Scientist: The target is molybdopterin converting factor subunit 1 from Rhodobacterales: MQVYYFSWVREKVGTGQEEIQTNSNTVKDLIDELSSKGENYTLAFSNLEHIKVAVDQVFVSDFNHPIKNAKEIAFFPPVTGG

The starting binder is an antibody Fv: VH: DVQLQESGPSLVKPSQTLSLTCSVTGDTSTIYYVSWIRKFPGNRLEYMGYVTLSGSTNYNPSLKSRISITRDTSKNQYYLDLNSVTTEDTATYYCANDQMDYWGQGTLVTVSA VL: DIVLTQSPATLSVTPGNSVSLSCRASQSVIISLHWYQQKSHESPRLLIKFRELLHSGIPSRFSGSGSGTDFTLSINSVETEDFGMYFCQQDHGSPYTFGGGTKLEIK

Predicted structure:
């Protein structure tokens, strides 16, 4: 599974993409797994209100969304107000 | 809401350093890094680079030998220095927040002998 | 560098008609493709973030679509306030890049 990070999420994680071998079944399970990888990941995922997710380029709002068959997942910030 | 404003000289001589300041006001707690972008005559936009609150930078490789982006968090100010300018550096310079949804008004800098 | 090619360079339209602006990337940018409007003497204005997310305060006649390398900005029922330059921008690959722009003008 390919994982992408955009904007400040990329900056906090320290990379824009990585290949992850995972047994996680949902977006939330994957976030928990990623958050445990190191301090930079913990900081990037510390407030999930500030994280949006796309699974196979389709935006999802429910972090219980299944990912077992997903090829790619992207994490990025919400759009700020104007 | 956040507001950004560029300031600095409008005229710089070739071979000198172009120095600009971006002043940020309003809800600055939503800013993770500040970007500098320039627009050349003829409507071409170029992303120059950014600096994070911690001082980490990412520069466009085409500028890497000449560019420095820094900041003073106590003043909410972000600085662009571009060394050894030529007339090809004549452009309108913008600063923007990390999401690039808030931009300054832009400042025209002319590089001329 | 990821090159963003916008077409057409100029698009003339009568107000009330709908238009589509194209942005093609030289390599995939996933969903990290954004659209800006810039009118004369103004700063760029964010319209669409991450392919399709309408920025706050932008009229619903604007929409974005596409994926990977081919992206479209659509304006349904163009209004006179919509004339100006439109740029796409990517921030997936370094350096971040902009397209060359499409000028939307009154027919």
């Amino acid at each position: 599974m390919q994982v992408y990070y955009f904007s400040w999420v990329r900056e906090k994680v320290g990379t824009g993409q990585e290949e992850i071998q995972t047994n996680s079944n949902t977006v939330k399970d994957l976030i928990d797994e990623l958050s445990s990888k190191g301090e930079n990941y913990t900081l990037a995922f510390s407030n999930l209100e500030h994280i949006k997710v796309a699974v196979d380029q389709v935006f999802v709002s429910d972090f219980n969304h299944p990912i077992k068959n997903a090829k790619e997942i992207a994490f990025f910030p919400p759009v700020t107000g104007g | 809401d956040v507001q950004l404003q560029e300031s600095g000289p409008s005229l710089v001589k070739p071979s000198q350093t172009l120095s600009l300041t971006c002043s940020v006001t309003g809800d600055t707690s939503t800013i993770y890094y500040v970007s500098w972008i320039r627009k050349f005559p003829g409507n071409r936009l170029e992303y120059m680079g950014y600096v994070t609150l911690s001082g980490s930078t990412n520069y466009n490789p085409s500028l890497k030998s000449r560019i420095s982006i820094t900041r003073d968090t106590s003043k909410n100010q972000y600085y662009l220095d571009l060394n050894s300018v030529t007339t090809e550096d004549t452009a309108t310079y913008y600063c923007a927040n990390d999401q690039m949804d808030y931009w300054g008004q832009g400042t025209l800098v002319t590089v001329s002998a | 560098d990821i090159v963003l090619t916008q077409s057409p360079a100029t698009l003339s339209v009568t107000p009330g008609n709908s238009v589509s602006l194209s942005c093609r990337a030289s390599q995939s940018v996933i969903i990290s493709l954004h659209w800006y409007q810039q009118k004369s003497h103004e700063s760029p204005r964010l319209l669409i973030k991450f392919r399709e997310l309408l920025h706050s305060g932008i009229p619903s006649r604007f929409s974005g679509s596409g994926s990977g390398t081919d992206f479209t900005l659509s304006i349904n029922s163009v209004e006179t306030e919509d004339f100006g330059m439109y740029f796409c921008q990517q921030d997936h690959g370094s350096p971040y890049t902009f397209g060359g722009g499409t000028k939307l003008e009154i027919k």

How does it sit, numbering sequentially along its heavy chain (HC) and light chain (LC)?

Colleague: The structures and binding effects here are model predictions, so experiments might show otherwise. The LC loops cover the target's aromatic patch of F6, F59 and F76 and reach its R10. HC tyrosines meet the target's helical W8, E11 and K12, and both chains touch its tail, P77 to G81.

Scientist: The first round is LC L53D. The leucine rests against target F59 and V79. Would the replacement hurt the binder's grip?

Colleague: Yes, predicted binding is far weaker, and no reliable pose emerges. A charge probably fits badly between those hydrophobic side chains. The starting design remains the template, our best so far.

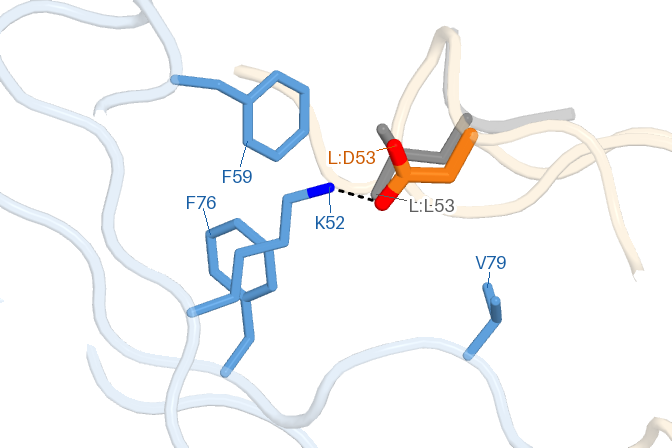
LC L53D near target K52, F59, F76 and V79, with the old side chain gray, the new one orange and target residues blue. Only one of the repeated predictions is pictured each time, with dashes for its possible hydrogen bonds; the text counts only contacts that most of the models share.

Scientist: HC Y33 lies against target W8. I wonder whether Y33I makes a weaker binder.

Colleague: A much weaker one, by prediction, with no dependable pose. Isoleucine may be unable to replace a broad ring against tryptophan.

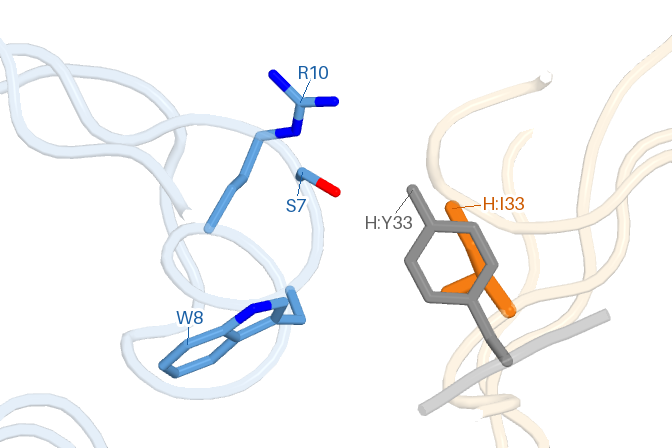
HC Y33I near target S7, W8 and R10.

Scientist: HC D98 only grazes target S7 and W8. How does D98L look for binding?

Colleague: Very poor; modelled binding deteriorates sharply, and the pose is uncertain. Such faint contacts don't explain that, though aspartate might support the shape of its loop, CDR-H3.

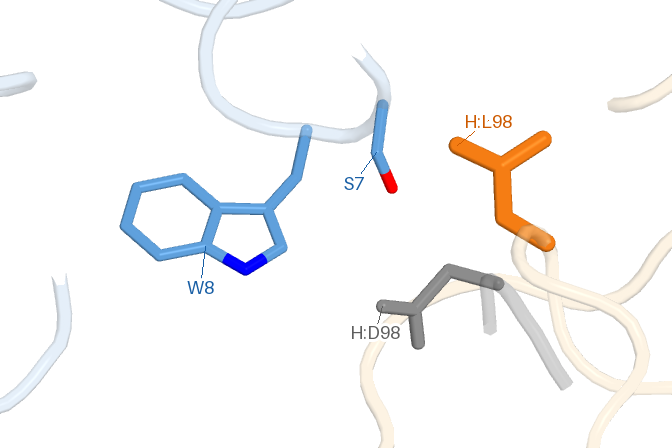
HC D98L, laid onto the template's pose, near target S7 and W8.

Scientist: Briefly, at that same lightly touching aspartate: HC D98I and binding?

Colleague: It greatly impairs predicted binding, again without a trustworthy pose. Both hydrophobic replacements fare badly, suggesting a need for something small or polar.

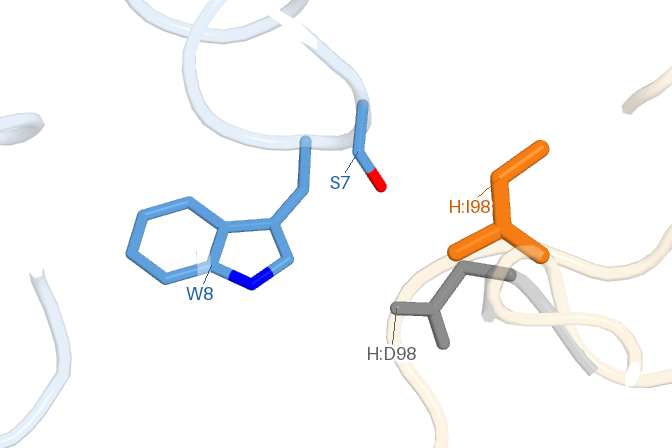
HC D98I, laid onto the template's pose, near target S7 and W8.

Scientist: HC Q99 leans on target P77. Will the target be bound less tightly after Q99V?

Colleague: Yes, far less tightly in the model, which cannot place the binder with confidence. Valine's branching or lack of polarity may suit this spot poorly.

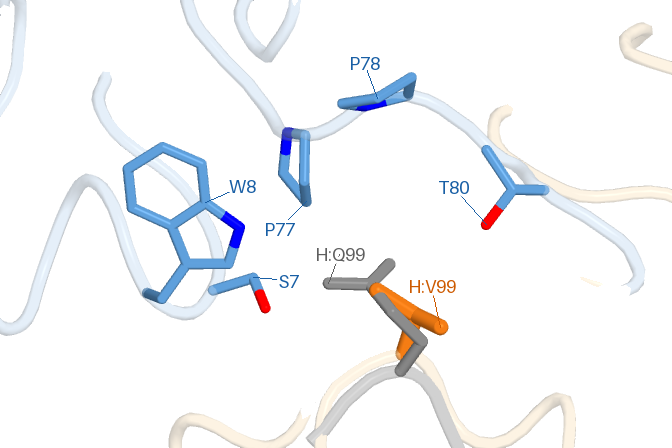
HC Q99V near target S7, W8, P77, P78 and T80.

Scientist: LC S32 touches target F6. If S32L were the only difference from the template, would binding remain the same?

Colleague: No, it is expected to decrease, and the pose is unreliable. There may be too little room for leucine beside that ring.

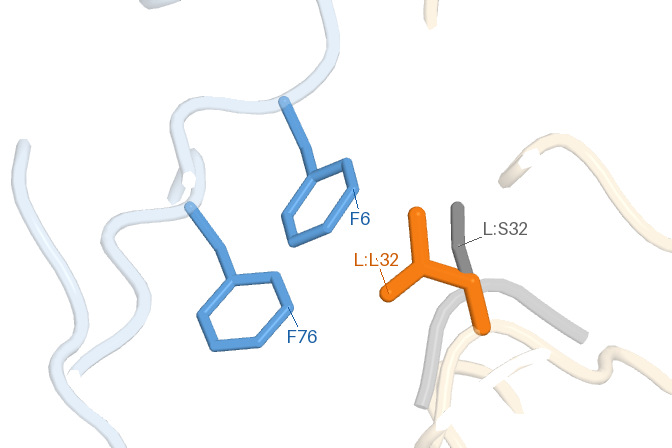
LC S32L near target F6 and F76.

Scientist: Back to HC Q99, against target P77. Would Q99D hurt the grip?

Colleague: No, predicted binding holds about steady, and the template stays. Aspartate just brushes target S7, W8, P77 and T80, while HC Y33 gains contact with target E11. Set beside valine, this suggests that polarity matters more than close packing on the proline.

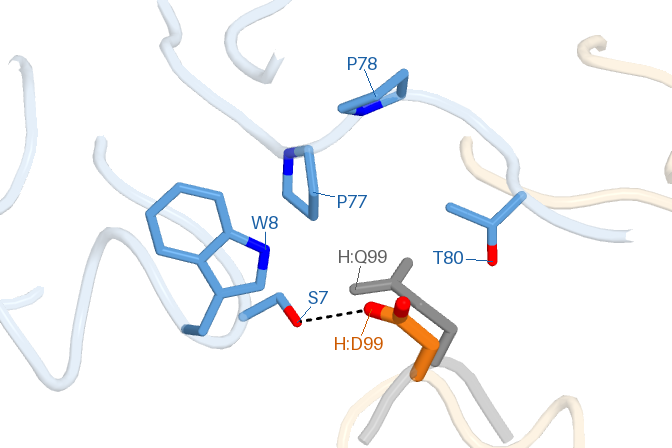
HC Q99D near target S7, W8, P77, P78 and T80.

Scientist: LC H55 contacts target V79 and hydrogen-bonds to the backbone of target T80. Can you tell me whether H55D makes a weaker binder?

Colleague: Not weaker; it is predicted to be stronger, and becomes the template. Aspartate loses that bond and hardly reaches V79, while HC Y33 picks up target E11. That contact also appears with HC Q99D, without benefit, so the contacts leave the gain unexplained.

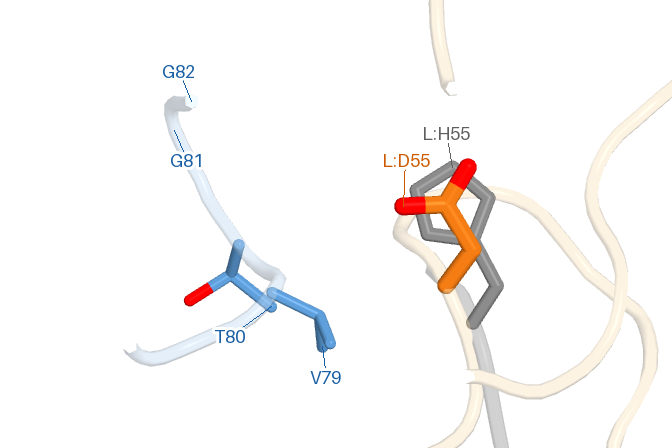
LC H55D near target V79, T80, G81 and G82.

Scientist: LC R51 hydrogen-bonds to the backbone of target Q57. How does R51I look?

Colleague: Poor; computed binding deteriorates. Isoleucine makes no lasting target contact, and its neighbors shift: LC I30 loses target Q57, and LC I31 trades target F59 for A74. The arginine's bond probably steadies this edge of the interface.

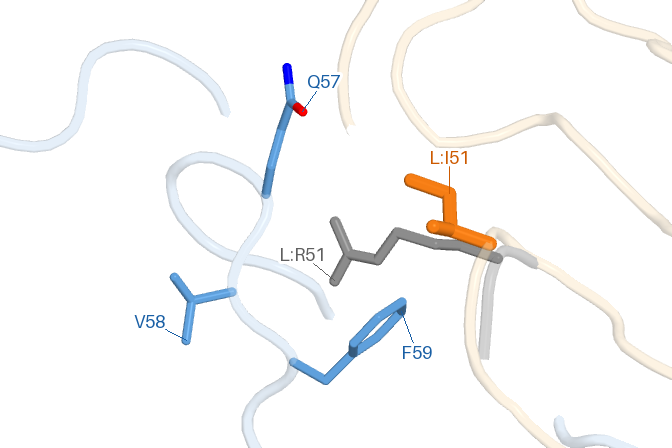
LC R51I near target Q57, V58 and F59.

Scientist: HC Y50 lies against target E11 and hydrogen-bonds to it. In short, Y50W and binding?

Colleague: It severely impairs modelled binding. Tryptophan keeps the packing but loses the bond, so tyrosine's hydroxyl probably matters, though the extra bulk could also cost something.

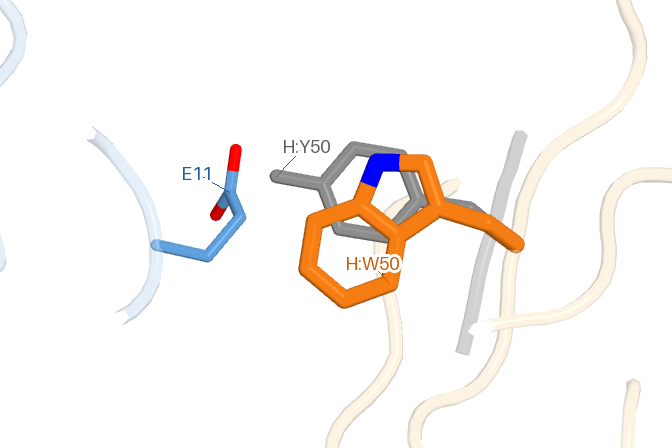
HC Y50W near target E11.

Scientist: LC P95 has no persistent contact with the target. Will the target be held less tightly after P95E?

Colleague: No, more tightly by prediction, so this joins LC H55D in the template. Glutamate makes no lasting contact either. Elsewhere, LC D55 gains a hydrogen bond to the backbone of target G81, and LC I31 loses target F6. The benefit seems indirect, perhaps because removing proline lets CDR-L3 adjust.

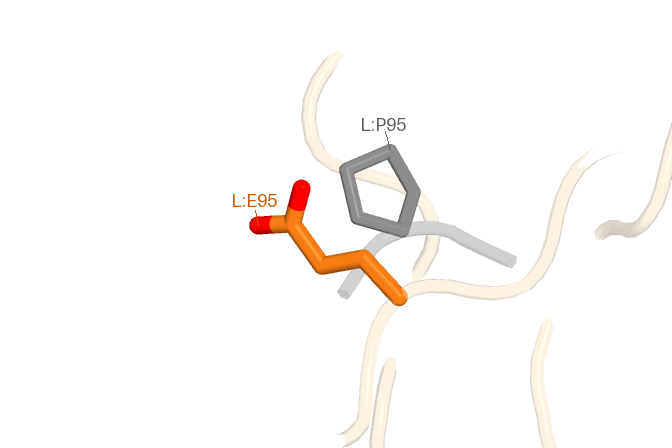
LC P95E, with no target residue close enough to be drawn.

Scientist: LC I31 now sits against target Q57, F59 and F76. With I31W as the only difference, would binding stay the same?

Colleague: No, it is predicted to fall steeply. Tryptophan keeps those contacts and adds target F6, A54 and A74, yet HC D101 and Y102 lose their hydrogen bonds to the backbone of target G81. The larger ring may shift the whole fit, so touching more of the target need not help.

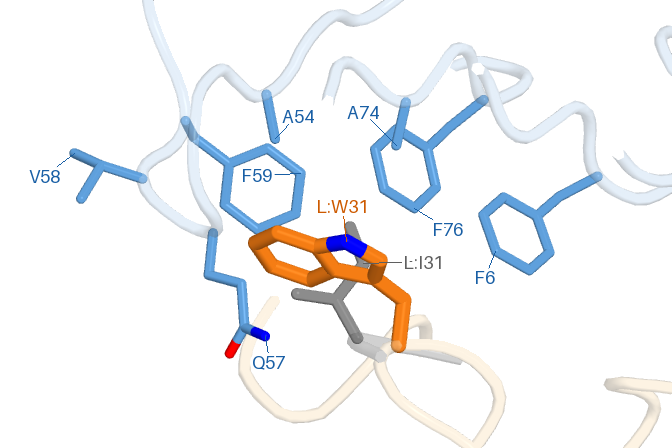
LC I31W near target F6, A54, Q57, V58, F59, A74 and F76.

Scientist: Returning to LC S32, beside target F6: would S32I hurt the grip?

Colleague: Yes, it is expected to weaken binding greatly. Isoleucine reaches target F76 as well as F6, but LC I30 and I31 both lose target Q57, and HC Y102 loses its bond to target G81. As with leucine, added bulk probably crowds the site.

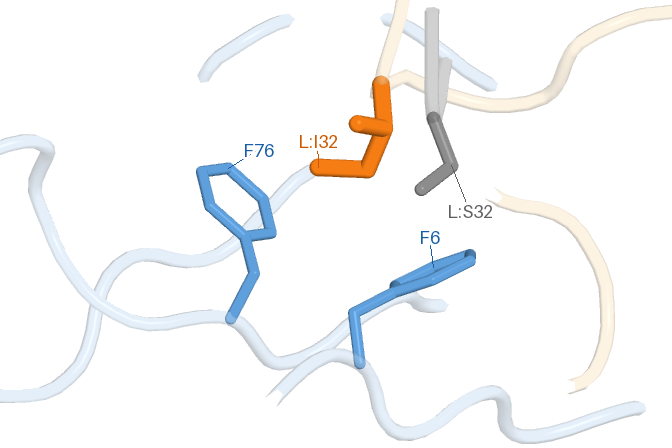
LC S32I near target F6 and F76.

Scientist: LC S94 skims target R10. I wonder whether S94T gives a weaker binder.

Colleague: Not weaker, just roughly equivalent in the model, so we keep serine. Threonine also only skims R10. The backbone of LC H92 gains a hydrogen bond to that arginine, while HC D101 loses one to target G81; these may offset each other.

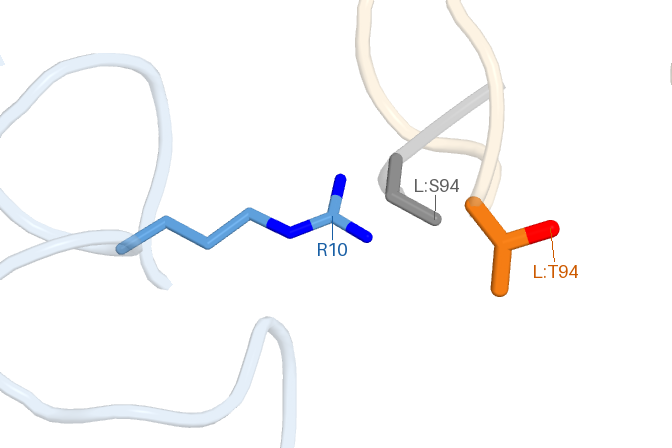
LC S94T near target R10.

Scientist: HC Y32 rests on target W8 and K12. How does Y32Q look?

Colleague: Unremarkable, with predicted binding about unchanged and the template retained. Glutamine still lies against W8 and now hydrogen-bonds to K12, which may make up for the missing ring and some lost contact with target G81.

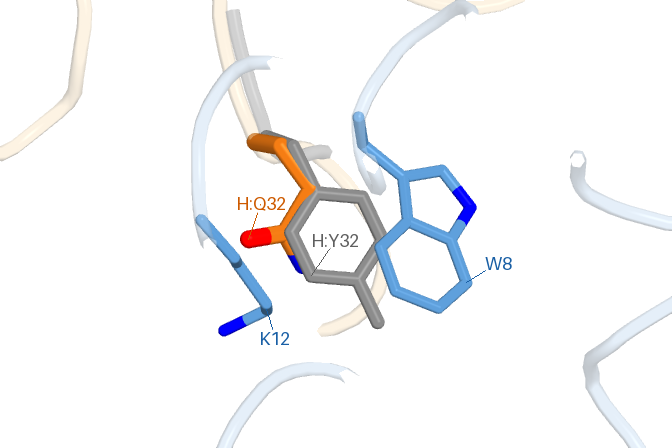
HC Y32Q near target W8 and K12.

Scientist: LC D91 hydrogen-bonds to target R10 through its own backbone. Briefly: D91E and binding?

Colleague: It improves predicted binding and enters the template. Glutamate forms a salt bridge with R10, lies against target F6, and hydrogen-bonds to both the side chain and backbone of target S7. HC Y50 and LC S94 also gain bonds to R10, although HC Y102 lets go of the target's tail. One extra methylene probably brings the charge within reach of these partners.

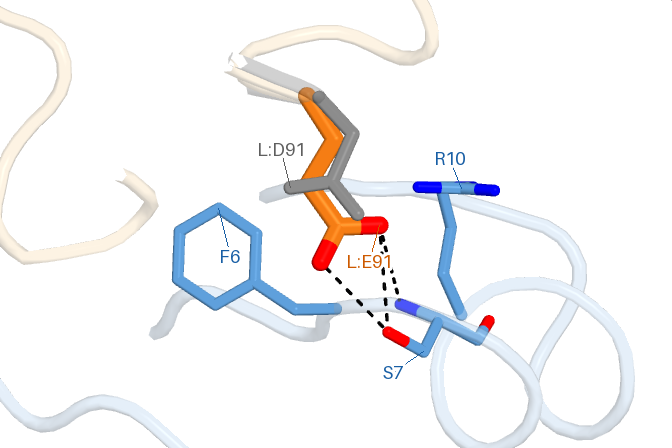
LC D91E near target F6, S7 and R10.

Scientist: Which design is best overall?

Colleague: The one carrying LC H55D/D91E/P95E, with a confidently modelled interface and far better predicted binding than the start: VH: DVQLQESGPSLVKPSQTLSLTCSVTGDTSTIYYVSWIRKFPGNRLEYMGYVTLSGSTNYNPSLKSRISITRDTSKNQYYLDLNSVTTEDTATYYCANDQMDYWGQGTLVTVSA VL: DIVLTQSPATLSVTPGNSVSLSCRASQSVIISLHWYQQKSHESPRLLIKFRELLDSGIPSRFSGSGSGTDFTLSINSVETEDFGMYFCQQEHGSEYTFGGGTKLEIK

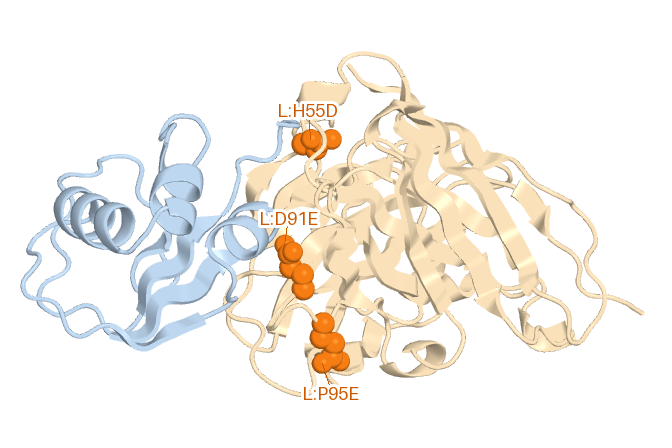
The whole final complex, with the target pale blue, the binder pale orange and side chains that differ from the start as orange spheres.

Scientist: What does this target want from a binder?

Colleague: The predictions favor close-fitting hydrophobic side chains on the target's aromatic patch and V79, supplied by LC I31, F50 and L53, with a small serine at LC 32 and LC R51 bonding to the target's Q57 backbone. Around the target's helix they favor tyrosine at HC 33 for W8, tyrosine's hydroxyl at HC 50 for E11, and glutamate at LC 91 to reach S7 and R10. They also prefer aspartate at LC 55 and glutamate at LC 95, for less clear reasons. HC 32 tolerates glutamine, and LC 94 threonine. They argue against extra bulk at LC 31 or 32, an acid at LC 53, and branched hydrophobic side chains in place of the polar residues at HC 98, HC 99 and LC 51.